Engineer: The target is a STAS domain-containing protein from Streptomyces: MDATKPIVLVIAGHLTPAEVPRFYEELYERLYGELAALPDDFGAAEVICEVGGLVRPNLAAVEVLARLRLDARRRGCRVRLRGAARELRLLLDLVGLGDMAL

The starting design is a nanobody: QVQLVETGGGLVQPGGSLRLSCTASGFTVNDYYMNWVRQAPGKGLEWLSGISGGSDSTSYADSVKGRFTISRDNAKNTLYLQMNSLQPDDTAVYFCARASPFISVPGSLDFEYWGQGTQVTVSS

How does it sit?

Analyst: All structures and binding changes here are computed, with no measurement to confirm them. Numbering is sequential along each chain, not an antibody scheme. The binder's CDR3 loop pairs its backbone with target Val10 and Ala12 and lays side chains against the helix bearing target Phe23 and Arg30. CDR1 touches target Val10, while CDR2 sits by target Glu50 and Gly53.

Engineer: The first trial changes binder phenylalanine 102 to isoleucine and valine 105 to serine. The ring packs against target Leu15, Glu19, Arg22, Phe23 and Glu26, the valine against target Arg30. What's the pair likely to do to binding?

Analyst: Likely diminish it greatly. No reliable pose emerges. Lost nonpolar packing may be responsible, but this trial cannot separate the mutations.

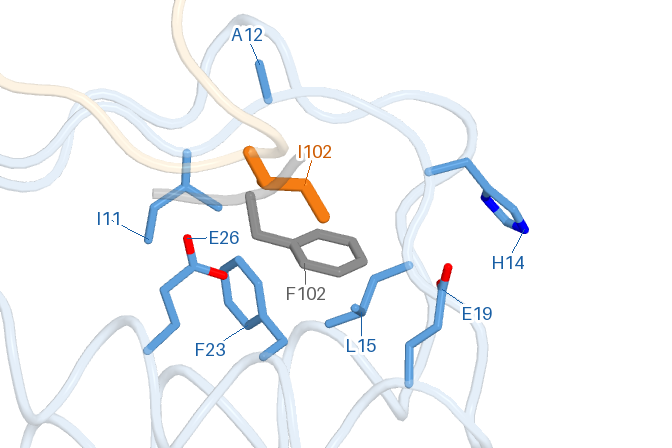
Phenylalanine 102 to isoleucine, with the old side chain gray, the new one orange, and target residues including Leu15 and Phe23 blue. Dashes in these pictures mark polar contacts in a single prediction; only those that persist from model to model count as bonds in the text.

Engineer: Binder Tyr33 rests on target Val10. If the running best, still the start, acquires tyrosine 33 to proline, which direction would binding move?

Analyst: Downward, most likely. The variant's placement is uncertain. Proline removes both the ring and a backbone NH, so it may cost packing and distort CDR1.

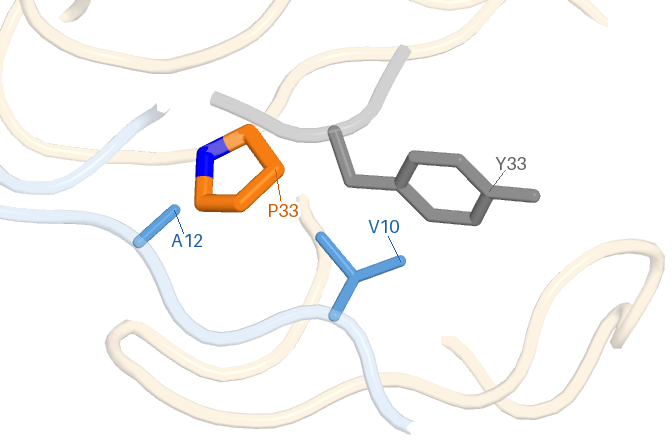
Tyrosine 33 to proline, beside target Val10 and Ala12.

Engineer: Binder Asp110 forms a salt bridge with target Arg30. Give a verdict on aspartate 110 to phenylalanine: tighter, looser, or the same?

Analyst: Much looser, by prediction, with no dependable pose. A neutral ring cannot replace the charge pairing, which suggests that the bridge matters.

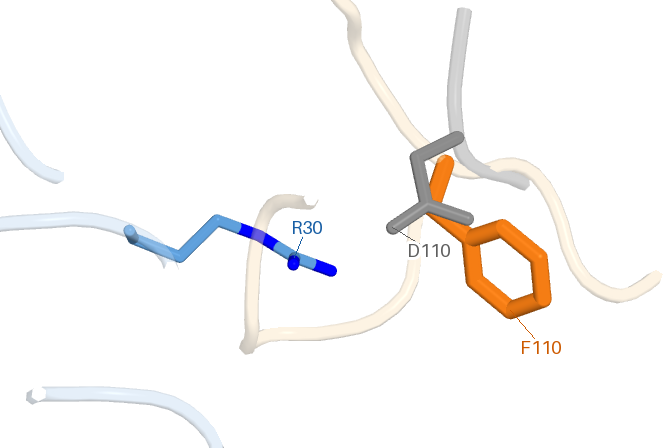
Aspartate 110 to phenylalanine, laid onto the earlier design's pose beside target Arg30.

Engineer: Binder Ser104 hydrogen-bonds to target Val10, backbone to backbone. Should I expect serine 104 to aspartate to leave binding intact, or change it?

Analyst: Expect a large change for the worse. The complex cannot be modelled with confidence. A charged side chain is probably hard to accommodate where the backbones run so close.

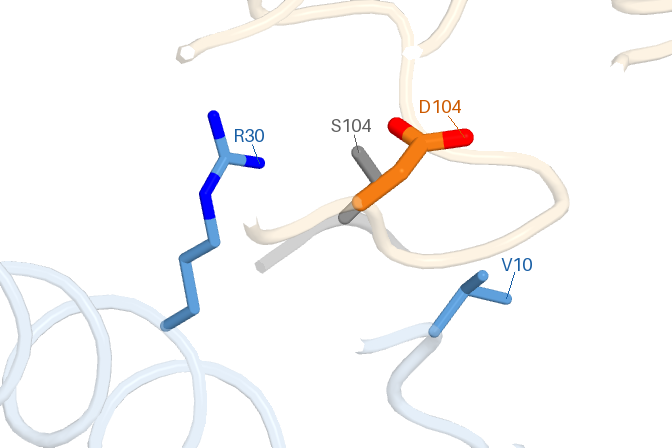
Serine 104 to aspartate, with target Val10 and Arg30.

Engineer: Binder Gly53 shares a backbone hydrogen bond with the target's own Gly53. Does glycine 53 to leucine undermine what the running best does well?

Analyst: Yes, predicted binding falls. Leucine packs against target Gly53 and Val55, but the hydrogen bond disappears. Glycine may permit a closer backbone approach.

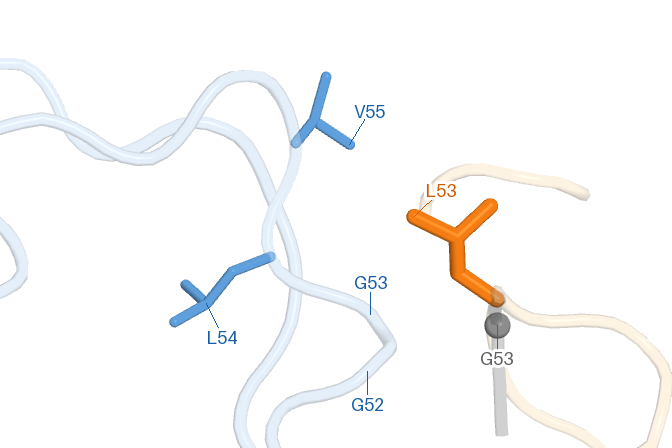
Glycine 53 to leucine, near target Gly53 and Val55.

Engineer: What's valine 105 to serine likely to do alone, given that this binder valine leans on target Arg30?

Analyst: Likely diminish binding sharply, leaving no trustworthy pose. Arginine has a hydrocarbon stem beneath its charged tip, and valine probably covers it better than a small polar residue can.

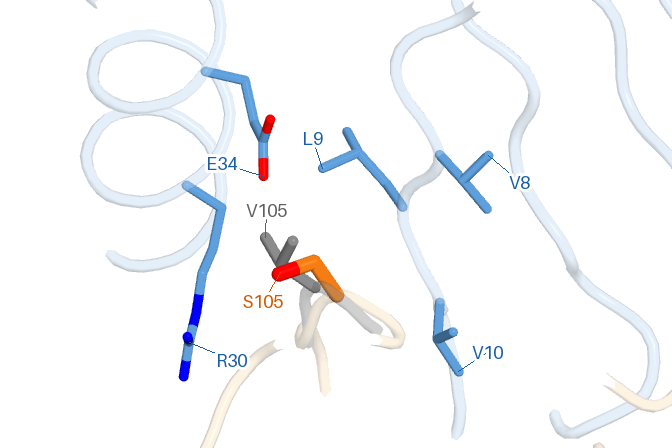
Valine 105 to serine, with target Val8, Arg30 and Glu34.

Engineer: Suppose the binder acquires valine 105 to threonine and proline 106 to glutamate. The valine touches target Arg30, the proline target Val8 and Val10. Which way would binding move?

Analyst: Far downward, most likely, and the docking is unresolved. Both mutations put polar groups where nonpolar ones pack, so either could contribute.

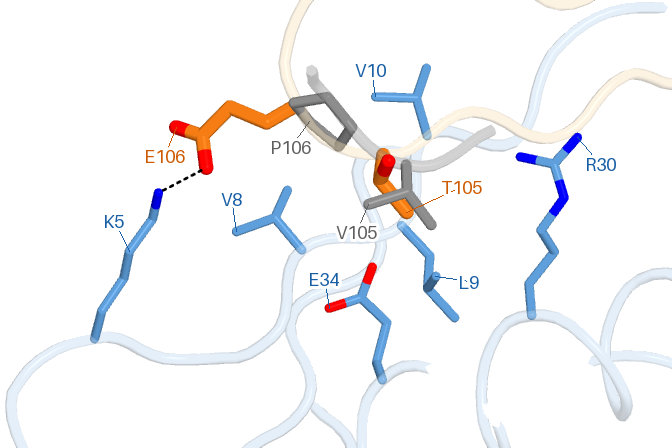
Valine 105 to threonine and proline 106 to glutamate, near target Val8, Val10 and Arg30.

Engineer: Binder Phe102 lies between target Leu15 and the helix around target Phe23. Your verdict on phenylalanine 102 to leucine: tighter, looser, or the same?

Analyst: Far looser in the prediction, with no convincing placement. Leucine is also hydrophobic, so the site seems to need the ring's size and flat shape.

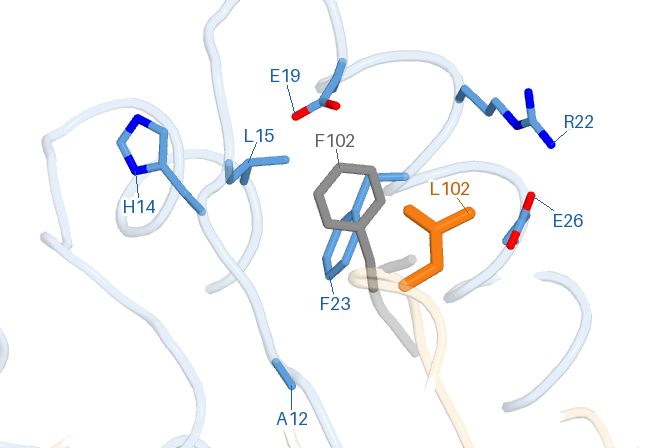
Phenylalanine 102 to leucine, among target Leu15, Arg22 and Phe23.

Engineer: Next come serine 52 to valine and proline 101 to glycine. Binder Ser52 only grazes target Val10, and binder Pro101 rests against target Arg22. Should I expect binding to change?

Analyst: Yes, for the better by prediction, and this becomes the running best. Binder Val52 packs against target Val10, while binder Gly101 just brushes target Glu26. Binder Ser100 loses its hydrogen bonds to target Glu26 and Arg30, and binder Glu112 its salt bridge to target Arg22. Added packing or a freer loop may outweigh those losses, but neither mutation can be credited alone.

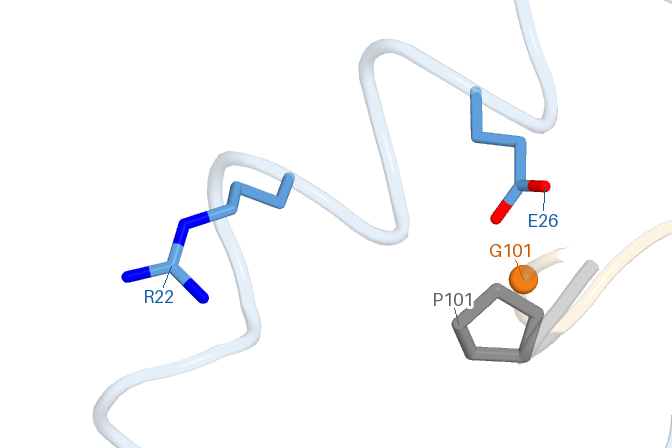
Proline 101 to glycine, beside target Arg22 and Glu26.

Engineer: With those carried forward, binder Val105 touches target Arg30 and Glu34. Does valine 105 to serine undermine this running best?

Analyst: Yes, severely, according to the prediction. Serine makes only glancing contact with target Val8, Leu9 and Glu34, supporting the idea that valine supplies useful packing against the helix.

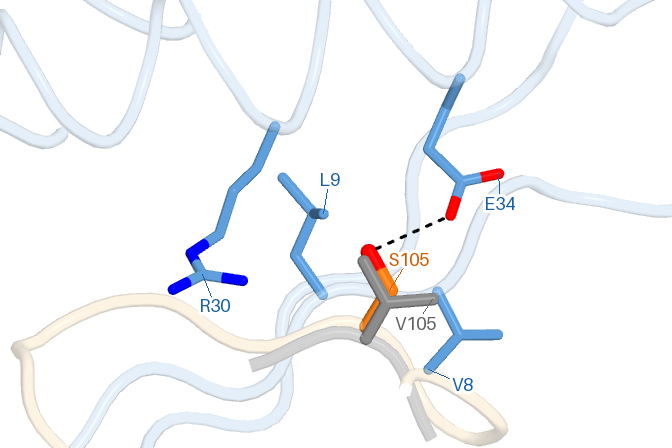
Valine 105 to serine, with target Val8, Leu9, Arg30 and Glu34.

Engineer: Binder Ile103 sits among target Leu9, Phe23, Glu26, Leu27 and Arg30. What's isoleucine 103 to valine likely to do to binding?

Analyst: Likely enhance it greatly, so it joins the running best. Valine gives up target Leu9 but keeps the helix contacts, including backbone hydrogen bonds with target Glu26 and Arg30. Binder Tyr32 now reaches target Gly13. Being a carbon smaller may let the loop seat more comfortably.

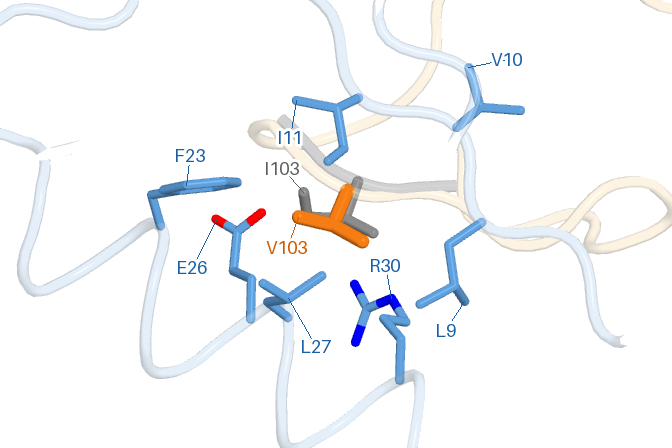
Isoleucine 103 to valine, among target Leu9, Phe23, Leu27 and Arg30.

Engineer: Binder Val52 now contacts target Val10 and Glu50. If the running best acquires valine 52 to tyrosine, where would binding go?

Analyst: Steeply downward, most likely. Tyrosine keeps those contacts, adds target Gly52 and Gly53, and hydrogen-bonds to target Glu50. However, binder Gly53 and Ser57 lose their hydrogen bonds to the target, and binder Tyr32 leaves target Gly13. The ring's bulk appears to displace its neighbours.

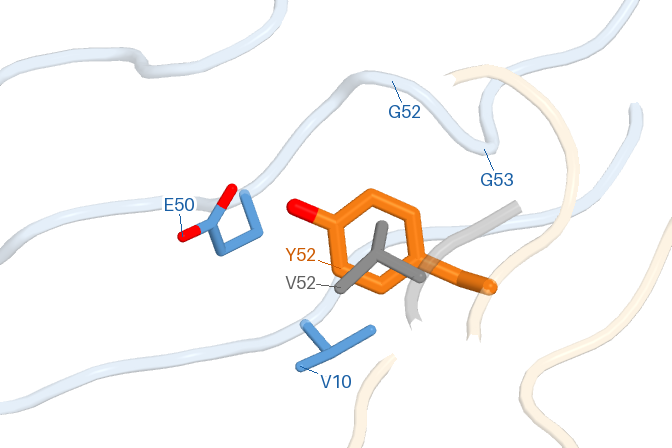
Valine 52 to tyrosine, with target Val10, Glu50, Gly52 and Gly53.

Engineer: Give a verdict on alanine 99 to proline with valine 103 to isoleucine. Binder Ala99 has no consistent target contact, and binder Val103 nestles against the target helix.

Analyst: Much looser, as modelled. Proline makes no lasting contact either. Isoleucine regains target Leu9 but loses the backbone hydrogen bond with target Arg30, and binder Tyr32, Val52 and Val105 each lose some packing. That fits the earlier preference for valine, though proline may also strain the loop.

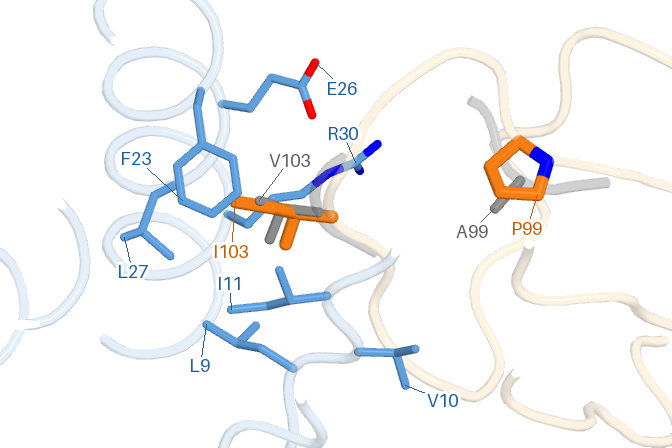
Valine 103 to isoleucine and alanine 99 to proline, with target Leu9, Phe23 and Arg30.

Engineer: Binder Ser57 hydrogen-bonds to target Glu50. Should I expect serine 57 to phenylalanine to leave binding intact, or change it?

Analyst: Expect a change for the better, and the running best keeps it. The ring lies across target Val8, Val10 and Glu50. The hydrogen bond goes, as does packing of binder Val52 on target Glu50 and binder Phe102 on target Glu26. Covering the strand's nonpolar face probably more than compensates.

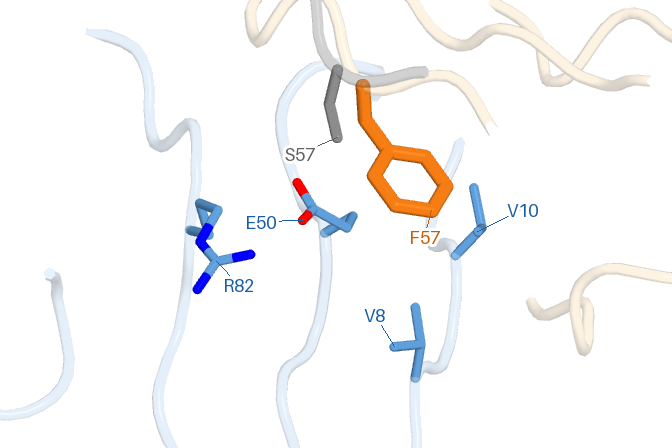
Serine 57 to phenylalanine, near target Val8, Val10 and Glu50.

Engineer: Take phenylalanine 57 to threonine with serine 104 to valine. The binder's ring covers that patch, and its serine pairs backbones with target Val10. Do they undermine the running best?

Analyst: Yes, predicted binding drops a long way, with no clear pose. Losing the ring's cover or crowding the paired backbones could each explain it.

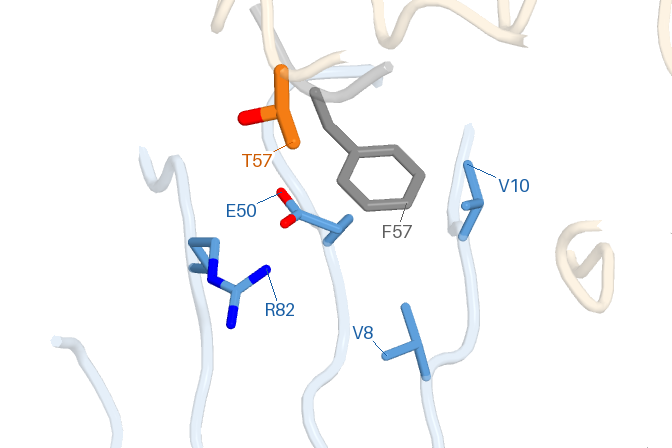
Phenylalanine 57 to threonine, near target Val8, Val10 and Glu50.

Engineer: What are glycine 101 to arginine and serine 104 to tyrosine likely to do? Binder Gly101 skims target Ala12, Arg22 and Glu26, and binder Ser104 has that same backbone bond.

Analyst: Likely diminish binding greatly. Tyrosine preserves the bond, but the arginine lands near target Arg22. Binder Asp31 loses the contacts it has by now with target Gly13 and His14, although binder Ser55 gains packing on target Gly52. Charge repulsion and bulk are both plausible causes.

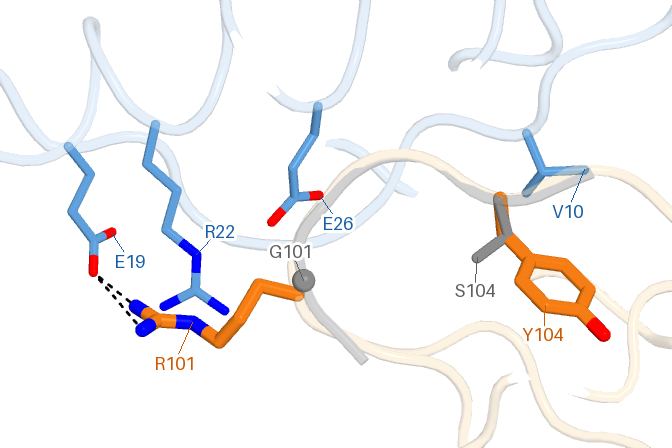
Glycine 101 to arginine and serine 104 to tyrosine, with target Val10, Arg22 and Glu26.

Engineer: Binder Val103 touches target Phe23, Glu26, Leu27 and Arg30. With valine 103 to tryptophan, which direction would binding move?

Analyst: Far downward, most likely. Tryptophan also reaches target Leu9 and Ile11, but loses the backbone hydrogen bond with target Glu26. Binder Asp31 parts from target His14, and binder Tyr32 from target Gly13. As with isoleucine, extra volume may prop the binder out of position.

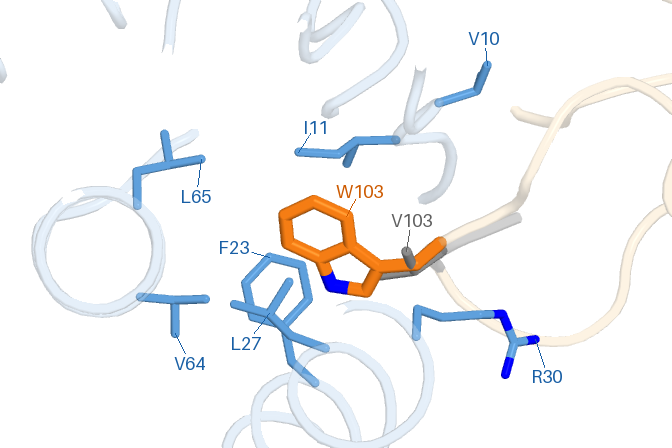
Valine 103 to tryptophan, among target Ile11, Phe23, Leu27 and Arg30.

Engineer: Binder Phe102 packs against target Leu15, Glu19, Arg22 and Phe23, and binder Ser104 still pairs with target Val10. Phenylalanine 102 to leucine with serine 104 to alanine: tighter, looser, or the same?

Analyst: Looser, by prediction. The backbone bonds survive, but leucine packs only against target Gly13 and Phe23, and binder Asp31 loses packing on target His14. The missing ring is a likely cause, given leucine's earlier result, while alanine's own effect is unknown.

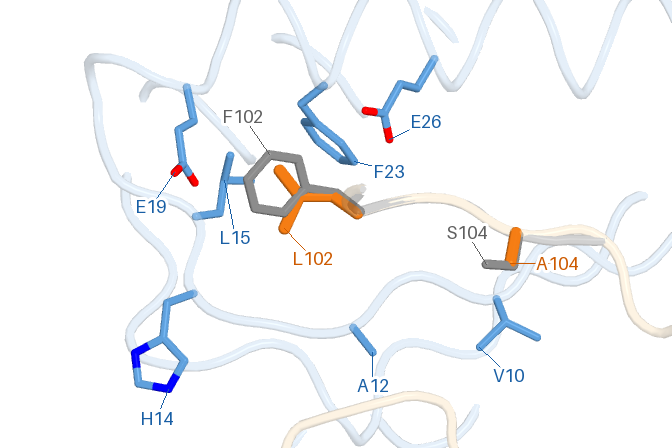
Phenylalanine 102 to leucine and serine 104 to alanine, with target Val10, Leu15 and Phe23.

Engineer: Which design ranks highest overall?

Analyst: The one combining serine 52 to valine, serine 57 to phenylalanine, proline 101 to glycine and isoleucine 103 to valine. Its interface is confidently modelled, and it is predicted to bind far better than the start: QVQLVETGGGLVQPGGSLRLSCTASGFTVNDYYMNWVRQAPGKGLEWLSGIVGGSDFTSYADSVKGRFTISRDNAKNTLYLQMNSLQPDDTAVYFCARASGFVSVPGSLDFEYWGQGTQVTVSS

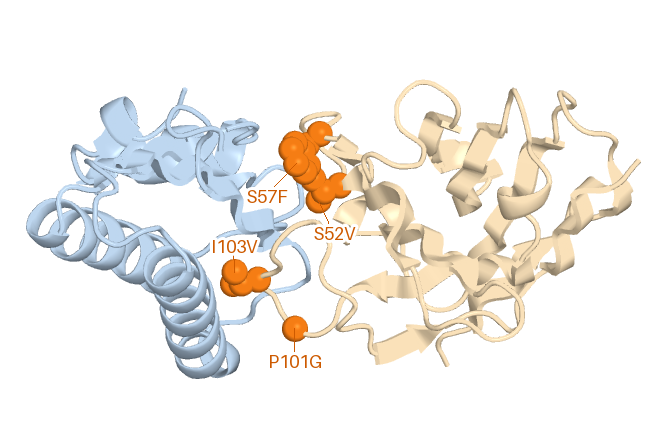
The whole final complex, with the target pale blue, the binder pale orange, and side chains that differ from the start as orange spheres.

Engineer: So what does this target want from a binder?

Analyst: The predictions favor a CDR3 whose backbone pairs with target Val10 and Ala12 while well-sized side chains meet the helix. On the binder, that means an aromatic ring at 102, compact valines at 103 and 105, and aspartate at 110 opposite target Arg30. Small, neutral Ser104 suits the paired stretch.

They also favor nonpolar cover over the target's Val8 and Val10 patch, supplied by binder Tyr33, Val52, Phe57 and Pro106. Binder Gly53 fares better than leucine, and binder Asp31 and Tyr32 meet the target loop at Gly13 and His14. The gain from binder Val52 and Gly101 is seen only as a pair.

They argue against bulk at binder positions 52 and 103, charge at 104, a polar residue at 105 and proline at 33. Less certainly, they disfavor large residues at 104 and positive charge near target Arg22. A larger side chain can touch more of this target and still lower predicted binding, apparently by disturbing the contacts around it.